# Substitutions in a minibinder against L-2-amino-thiazoline-4-carboxylic acid hydrolase

Our target is L-2-amino-thiazoline-4-carboxylic acid hydrolase: MKDLPILERRRIEAMILKHVFDVIVERAGREEAEAVIGETCSRSAIEQGKTLAADLDHAPTLEDFAAIMPNWTREDALQIEPIEMSAEKMDFNVTRCRYAEMYREMGLGDIGHLLSCNRDGDFCIGYNPEIEMTRTQTIMKGARHCDFRYRMKKG

We start from this 81-residue minibinder: GRKIRISLRKLRRIIRKLKRMAKAGGKDAKSIAALKWMLEQYYKQAVRKKGEFATDETEVEIDLDRYSEESAALILKLANQ

This is the structural model for those sequences.
Amino acid sequence: MKDLPILERRRIEAMILKHVFDVIVERAGREEAEAVIGETCSRSAIEQGKTLAADLDHAPTLEDFAAIMPNWTREDALQIEPIEMSAEKMDFNVTRCRYAEMYREMGLGDIGHLLSCNRDGDFCIGYNPEIEMTRTQTIMKGARHCDFRYRMKKG
Amino acid sequence: GRKIRISLRKLRRIIRKLKRMAKAGGKDAKSIAALKWMLEQYYKQAVRKKGEFATDETEVEIDLDRYSEESAALILKLANQ
């Protein structure tokens, strides 16, 4: 609703979720804290996908998805290495991720995947479950790049 | 494949035209916005790879086979203007 860059939204969310995580660790242990934070962020991502899909009068295509990518990439939040873009495929690598840098600066590197990376697949569930995302490595977990590969399921 | 070579100056001009076309609306606005975003990322990558040696006259290669037929045709049309 408000025109905040998504990077800034994740920062604001992380400022409170850090404390929620720590409180749950103290009360119920780290495994439970990770489960709660992970589910919370997953539900949020699915809802965001549904919200953005509702702006369209048709099931979102990969081109529709590419057109909203600036929401995540604006202000150089992600540096992208484009590979392919067609009706059937959207392939790119992320070679710099300011979300990962932000979480590490906040002391949240170990759970940054719960706060952001896992949202990517969950977003597609809400946006259009016929979009399949595969990704085998992430900068958040130490790789040099994230390897995003999107396909439309066969109808 | 189908490859063309254009300057960074020409690529920026193409991106600006695509931005205006996408803002003008119509049923093709979303696909034009998608093409614009991809070319913006390619432009930024090219600048990063060339570093201090990047100039407006630096040429880059665009592989049209990596785009839909409609997008490739549009790139060619705008590159020849």

All the structures and binding outcomes here are computed predictions, not measurements.

## W37V

Let's begin on the binder's second helix, where valine replaces W37. The tryptophan lies against the target's M69, P70, T73, I80 and F92, and hydrogen bonds to T73.

The mutant ranks far worse, and the parent sequence, our best design so far, stays. No reliable bound arrangement emerges. Valine is probably too small to cover this broad, mostly nonpolar patch.

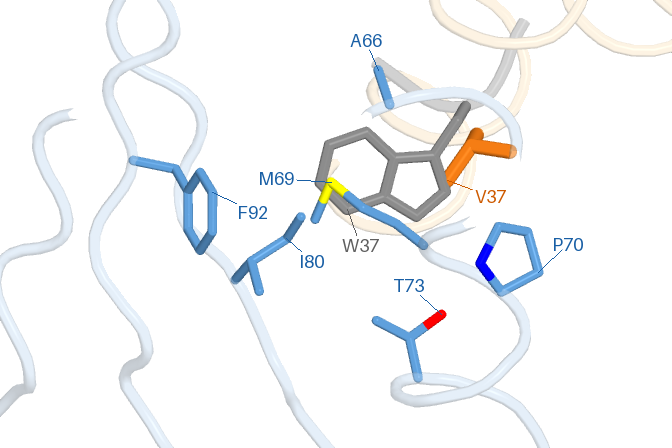
W37V near target M69, P70, T73, I80 and F92, with the old side chain gray, the new one orange and target residues blue. These views use one predicted model apiece and draw its polar contacts as dashes; a bond that most other predictions lack is treated as absent in the text.

## W37I

Now we give that same patch isoleucine, one carbon larger than valine, in place of tryptophan.

Predicted affinity falls steeply, so W37 remains. Again the binder cannot be placed with confidence. Being hydrophobic is apparently not enough without the wide, flat indole ring.

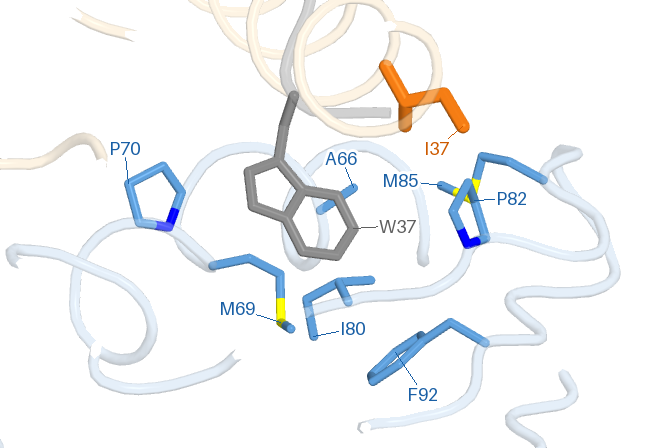
W37I among target M69, P70, I80 and F92.

## Q45S

Two turns along the helix, Q45 touches and hydrogen bonds to the target's E81. We shorten it to serine.

The ranking hardly moves, and we keep glutamine. Serine only grazes target I80 and E81, which suggests that the original hydrogen bond is worth little.

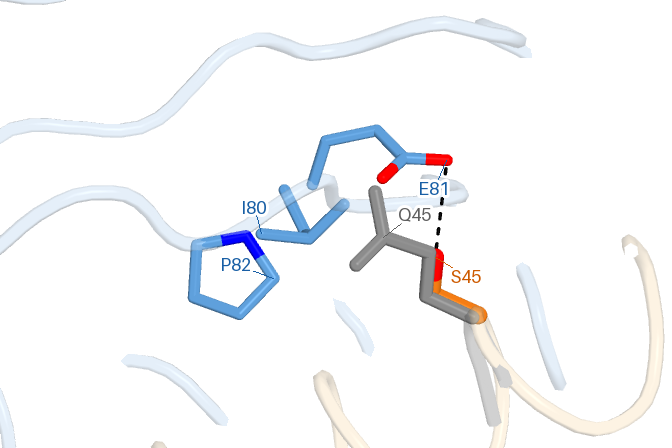
Q45S beside target I80, E81 and P82.

## Q41K

The binder's Q41, also on this helix, rests on target I80 and P82. Here it becomes lysine.

This substitution is predicted to diminish binding greatly, and it is dropped. We have no trustworthy complex to inspect, but holding a charge against two nonpolar residues, away from water, is likely to be costly.

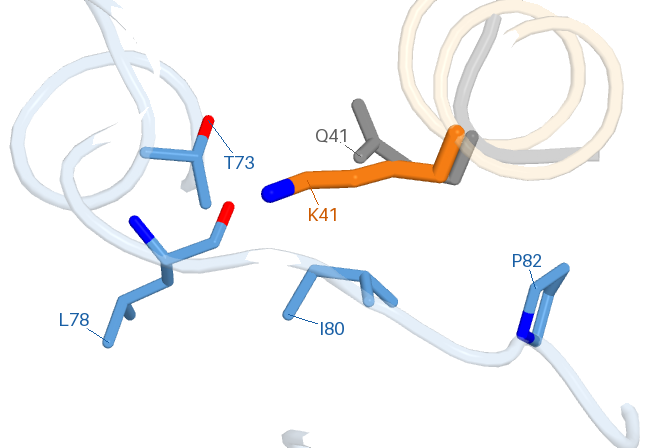
Q41K laid onto the parent's pose, near target T73, L78, I80 and P82.

## S31R

Earlier in the helix, S31 just brushes the target's E63. What happens with arginine?

The mutant ranks better, and S31R enters the parent sequence. Arginine makes fuller contact with E63, probably thanks to its reach. Its positive charge may also suit this acidic neighbor, although no salt bridge is modelled.

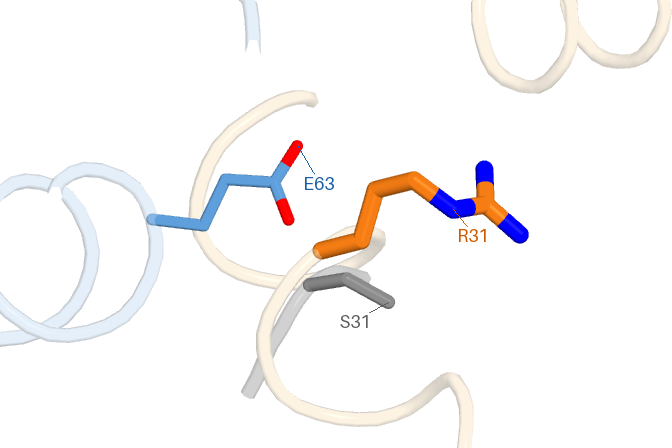
S31R next to target E63.

## Y42L

Next, leucine replaces Y42, a helix residue that leans on the target's P82.

Predicted affinity rises, and we carry Y42L forward alongside S31R. Leucine keeps the proline contact, while the binder's R66 gains a salt bridge to target E84. A compact side chain may let the binder settle more comfortably, though we cannot separate the local effect from the distant one.

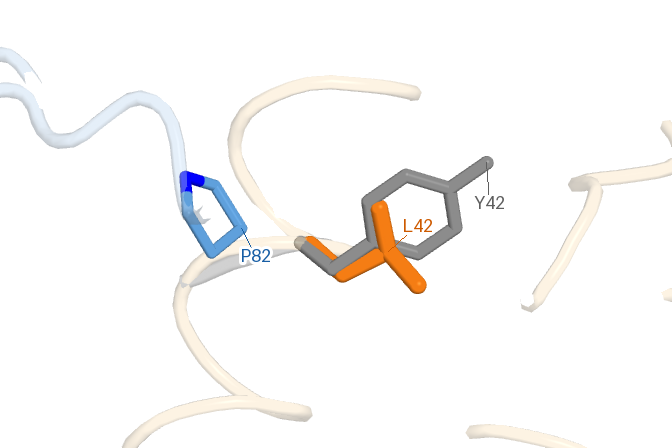
Y42L against target P82.

## Q45H

In the current parent sequence, Q45 still touches target E81, now without a hydrogen bond. We try histidine.

Predicted binding is essentially unchanged, so glutamine stays. Histidine also touches E81, and the binder's A33 loses contact with target A67. Together with the serine mutant, this points to a tolerant position.

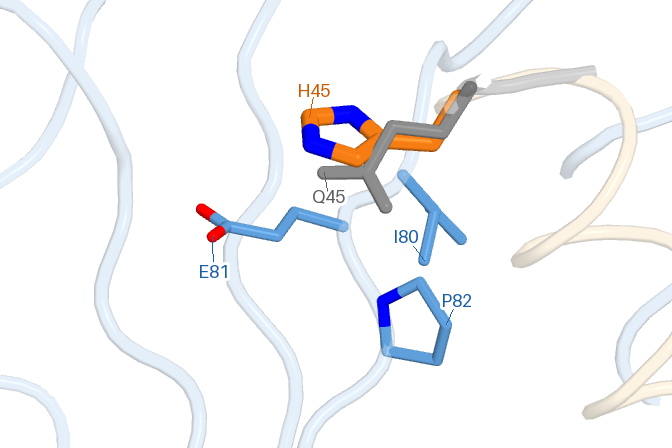
Q45H alongside target I80, E81 and P82.

## A34K

One turn before the binder's tryptophan, A34 sits against target E63 and M85. This mutant puts lysine there.

It ranks far worse and is set aside. The prediction offers no dependable binding mode. Any attraction to E63 may be outweighed by the difficulty of fitting a long side chain where a methyl group sits.

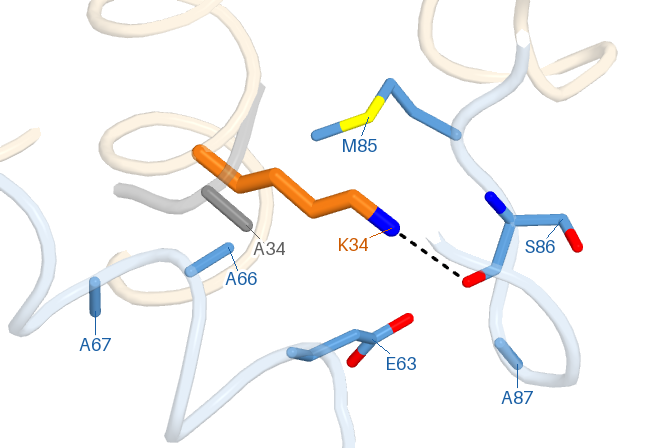
A34K near target E63, A66, A67 and M85.

## R66E

We move to a binder loop and swap R66 for glutamate. The arginine contacts target E84 and forms a salt bridge with it, while its backbone hydrogen bonds to that of target M85.

Predicted affinity falls, and we retain arginine. Glutamate keeps the backbone bond and touches target I83 and E84, but the salt bridge goes, as does the contact between binder Y67 and target M85. Repulsion between the two carboxylates is a plausible cause.

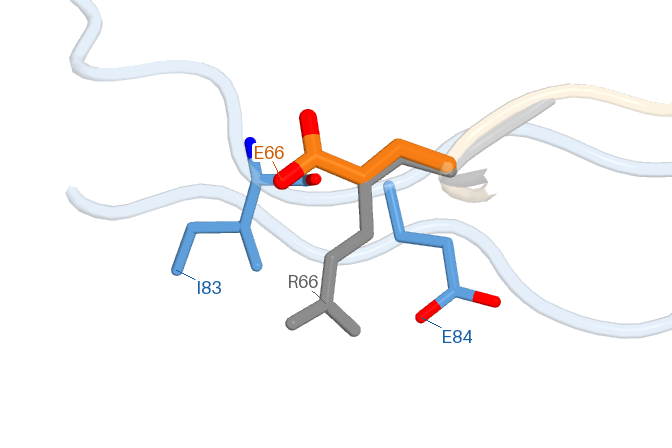
R66E beside target I83 and E84.

## A34Y

Back at the binder's A34, next to target E63 and M85, we try the uncharged aromatic tyrosine.

The substitution is predicted to diminish binding sharply, so alanine stays. No convincing complex forms in the model. A ring can pair well with methionine, but here there seems to be no room for one.

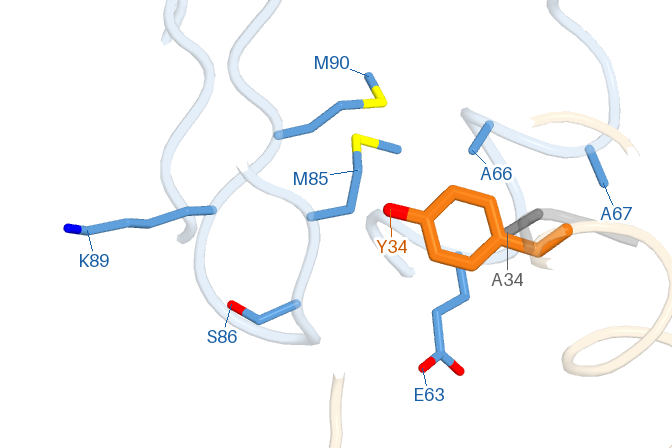
A34Y among target E63, A66, M85 and M90.

## L42K

The leucine we adopted at binder position 42 lies on target P82. Now it becomes lysine.

This mutant ranks about level with the parent sequence, which keeps leucine. Lysine still meets P82, presumably through its hydrocarbon stem, with its charge out in water. Elsewhere, binder R48 gains a hydrogen bond to target Q79, and binder A33 parts from target A67.

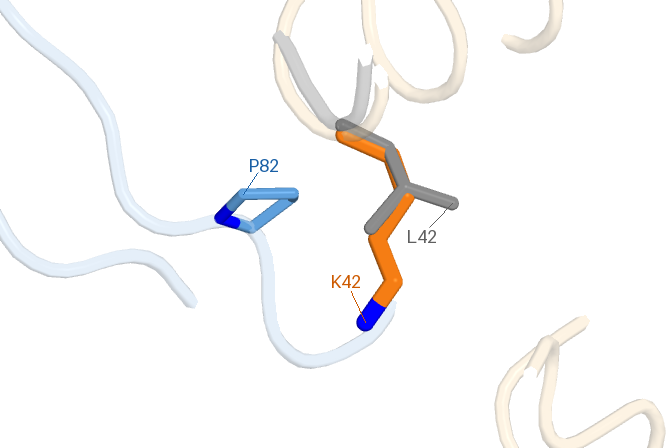
L42K next to target P82.

## M38K

On the same helix, M38 reaches target P82, E84 and M85. We substitute lysine here too.

Predicted affinity falls a long way, and methionine is kept. The binder's placement becomes uncertain. The two side chains are similar in length, so the likely problem is a charge in a sheltered spot, even with E84 nearby.

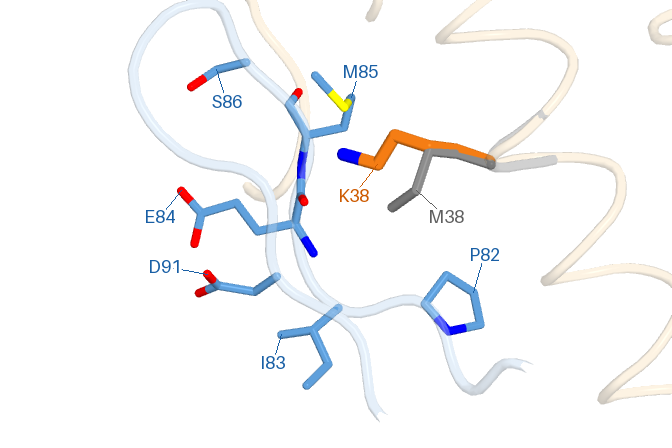
M38K superimposed on the parent's pose, near target P82, E84 and M85.

## A34R

Arginine now takes the place of the binder's A34, against target E63 and M85.

The mutant ranks far below the parent sequence and goes no further. It yields no credible bound structure. Position 31 accommodates arginine beside the same E63, so the difference is probably the space available.

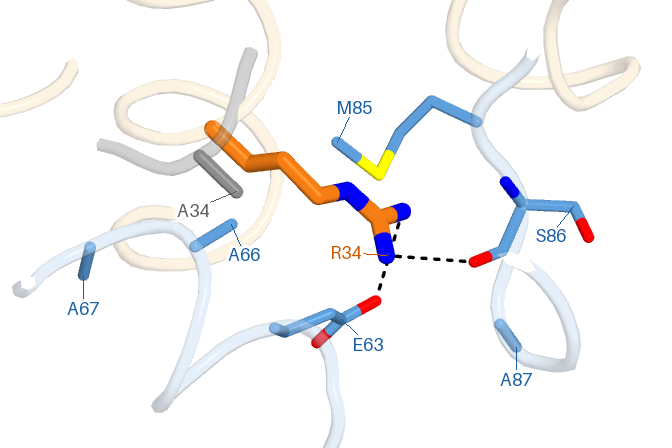
A34R near target E63, A66, A67 and M85.

## A34M

What about methionine, flexible and nonpolar, where the binder's A34 meets target E63 and M85?

Predicted affinity falls heavily, and again we keep alanine. The bound position is left unresolved. Charged, aromatic and nonpolar replacements all fare alike, which makes size the simplest explanation.

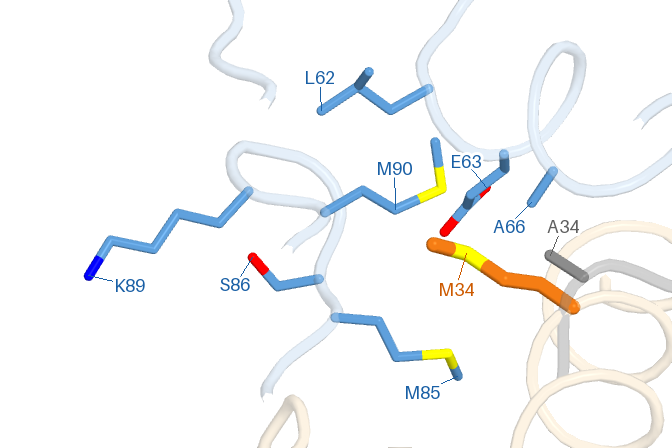
A34M among target L62, E63, M85 and M90.

## K30S

A turn earlier in the helix, K30 makes only glancing contact with target L56, E63, D64 and A67. We replace it with serine.

This substitution is predicted to boost binding, and it joins S31R and Y42L in the parent sequence. Serine nestles against E63 and D64 and hydrogen bonds to D64. A short, well-placed hydroxyl seems to offer more than a mobile positive charge, even beside acidic residues.

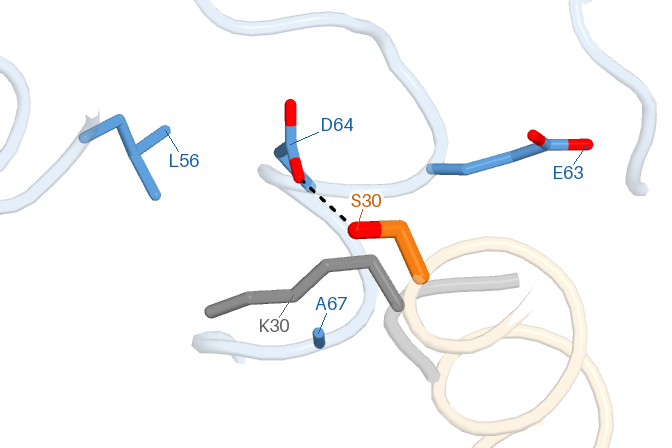
K30S with target L56, E63, D64 and A67.

## Y67E

In the binder's loop, Y67 rests against target M85. This mutant has glutamate instead.

It ranks worse, so tyrosine remains. Glutamate scarcely reaches M85, and a carboxylate is probably a poorer partner for methionine than an aromatic ring is.

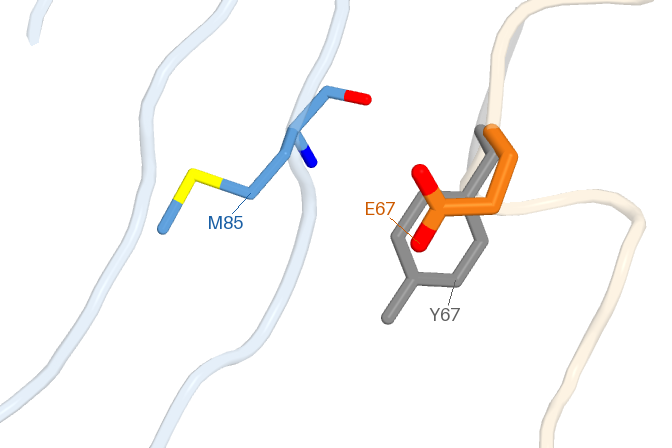
Y67E beside target M85.

## Q41I

We return to the binder's Q41, lying on target I80 and P82, and make it isoleucine.

Predicted affinity falls sharply, and glutamine stays. Isoleucine touches the same two residues, but the surroundings shift. Binder W37 gains contact with target A66, binder Q45 hydrogen bonds to the target's I80 backbone, and binder R48 forms a salt bridge with target D76. Meanwhile, the binder's A34, M38 and L42 lose their contacts with target M85, E84 and P82, respectively.

The contacts alone don't explain so large a fall. Since lysine also fares badly, the site may need a side chain that is both slender and neutral.

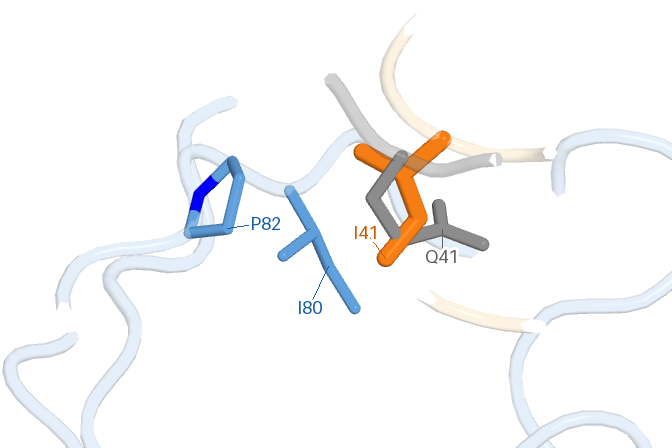
Q41I against target I80 and P82.

## R66W

In the parent sequence, R66 now touches target E84 without a salt bridge and keeps its backbone hydrogen bond to target M85. We change it to tryptophan.

The mutant ranks far worse and is not kept. Tryptophan contacts target P82, I83 and E84, preserves the M85 bond and adds a hydrogen bond to the I83 backbone, while binder S30 loses contact with target E63. These contacts don't readily account for the result. As with glutamate, giving up a positive charge near E84 may matter.

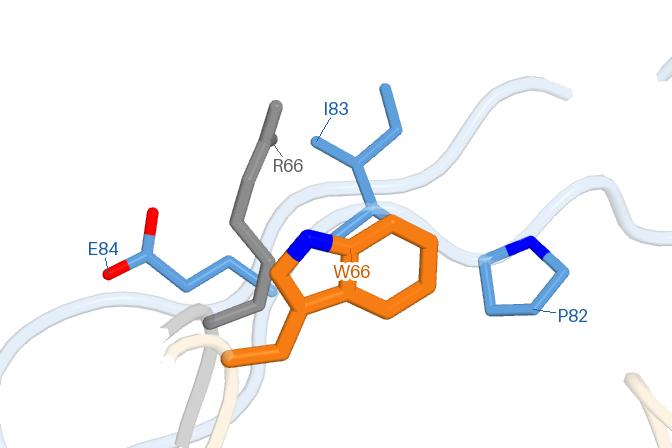
R66W near target P82, I83 and E84.

## K30S/S31R/Y42L

The best design overall carries K30S/S31R/Y42L. It ranks far better than the start, and its interface is predicted with confidence.

Here is its sequence: GRKIRISLRKLRRIIRKLKRMAKAGGKDASRIAALKWMLEQLYKQAVRKKGEFATDETEVEIDLDRYSEESAALILKLANQ

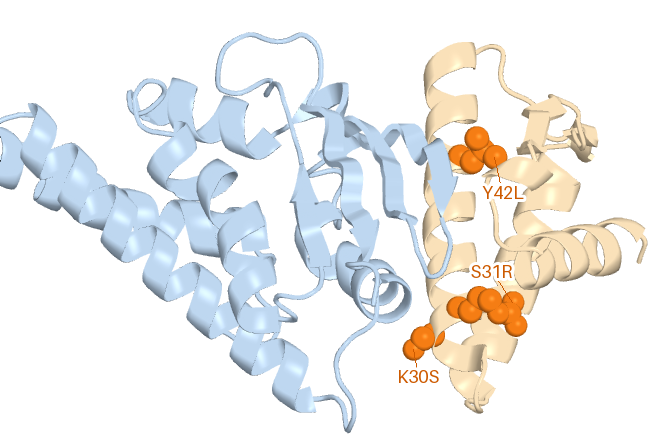
The whole final complex, with the target pale blue, the binder pale orange and the K30S/S31R/Y42L side chains as orange spheres.

So what does this target want from a binder? The predictions favor a helix whose positions 34, 37, 38 and 41 carry the interface. That means a tiny alanine at 34, a broad tryptophan at 37 over the target's M69, P70, I80 and F92, an uncharged methionine at 38, and glutamine at 41 against target I80 and P82.

Around this core, they favor serine at binder position 30 and arginine at 31, facing the target's acidic E63 and D64. Binder position 42 does better with leucine than tyrosine and tolerates lysine, while 45 is indifferent to the substitutions tried. In the loop, the preference is for arginine at 66 near target E84 and tyrosine at 67 on target M85.

What the predictions disfavor in the binder is bulk at 34, a smaller aliphatic residue at 37, lysine at 38 or 41, isoleucine at 41, glutamate at 66 or 67, and tryptophan at 66, despite the extra contacts it makes.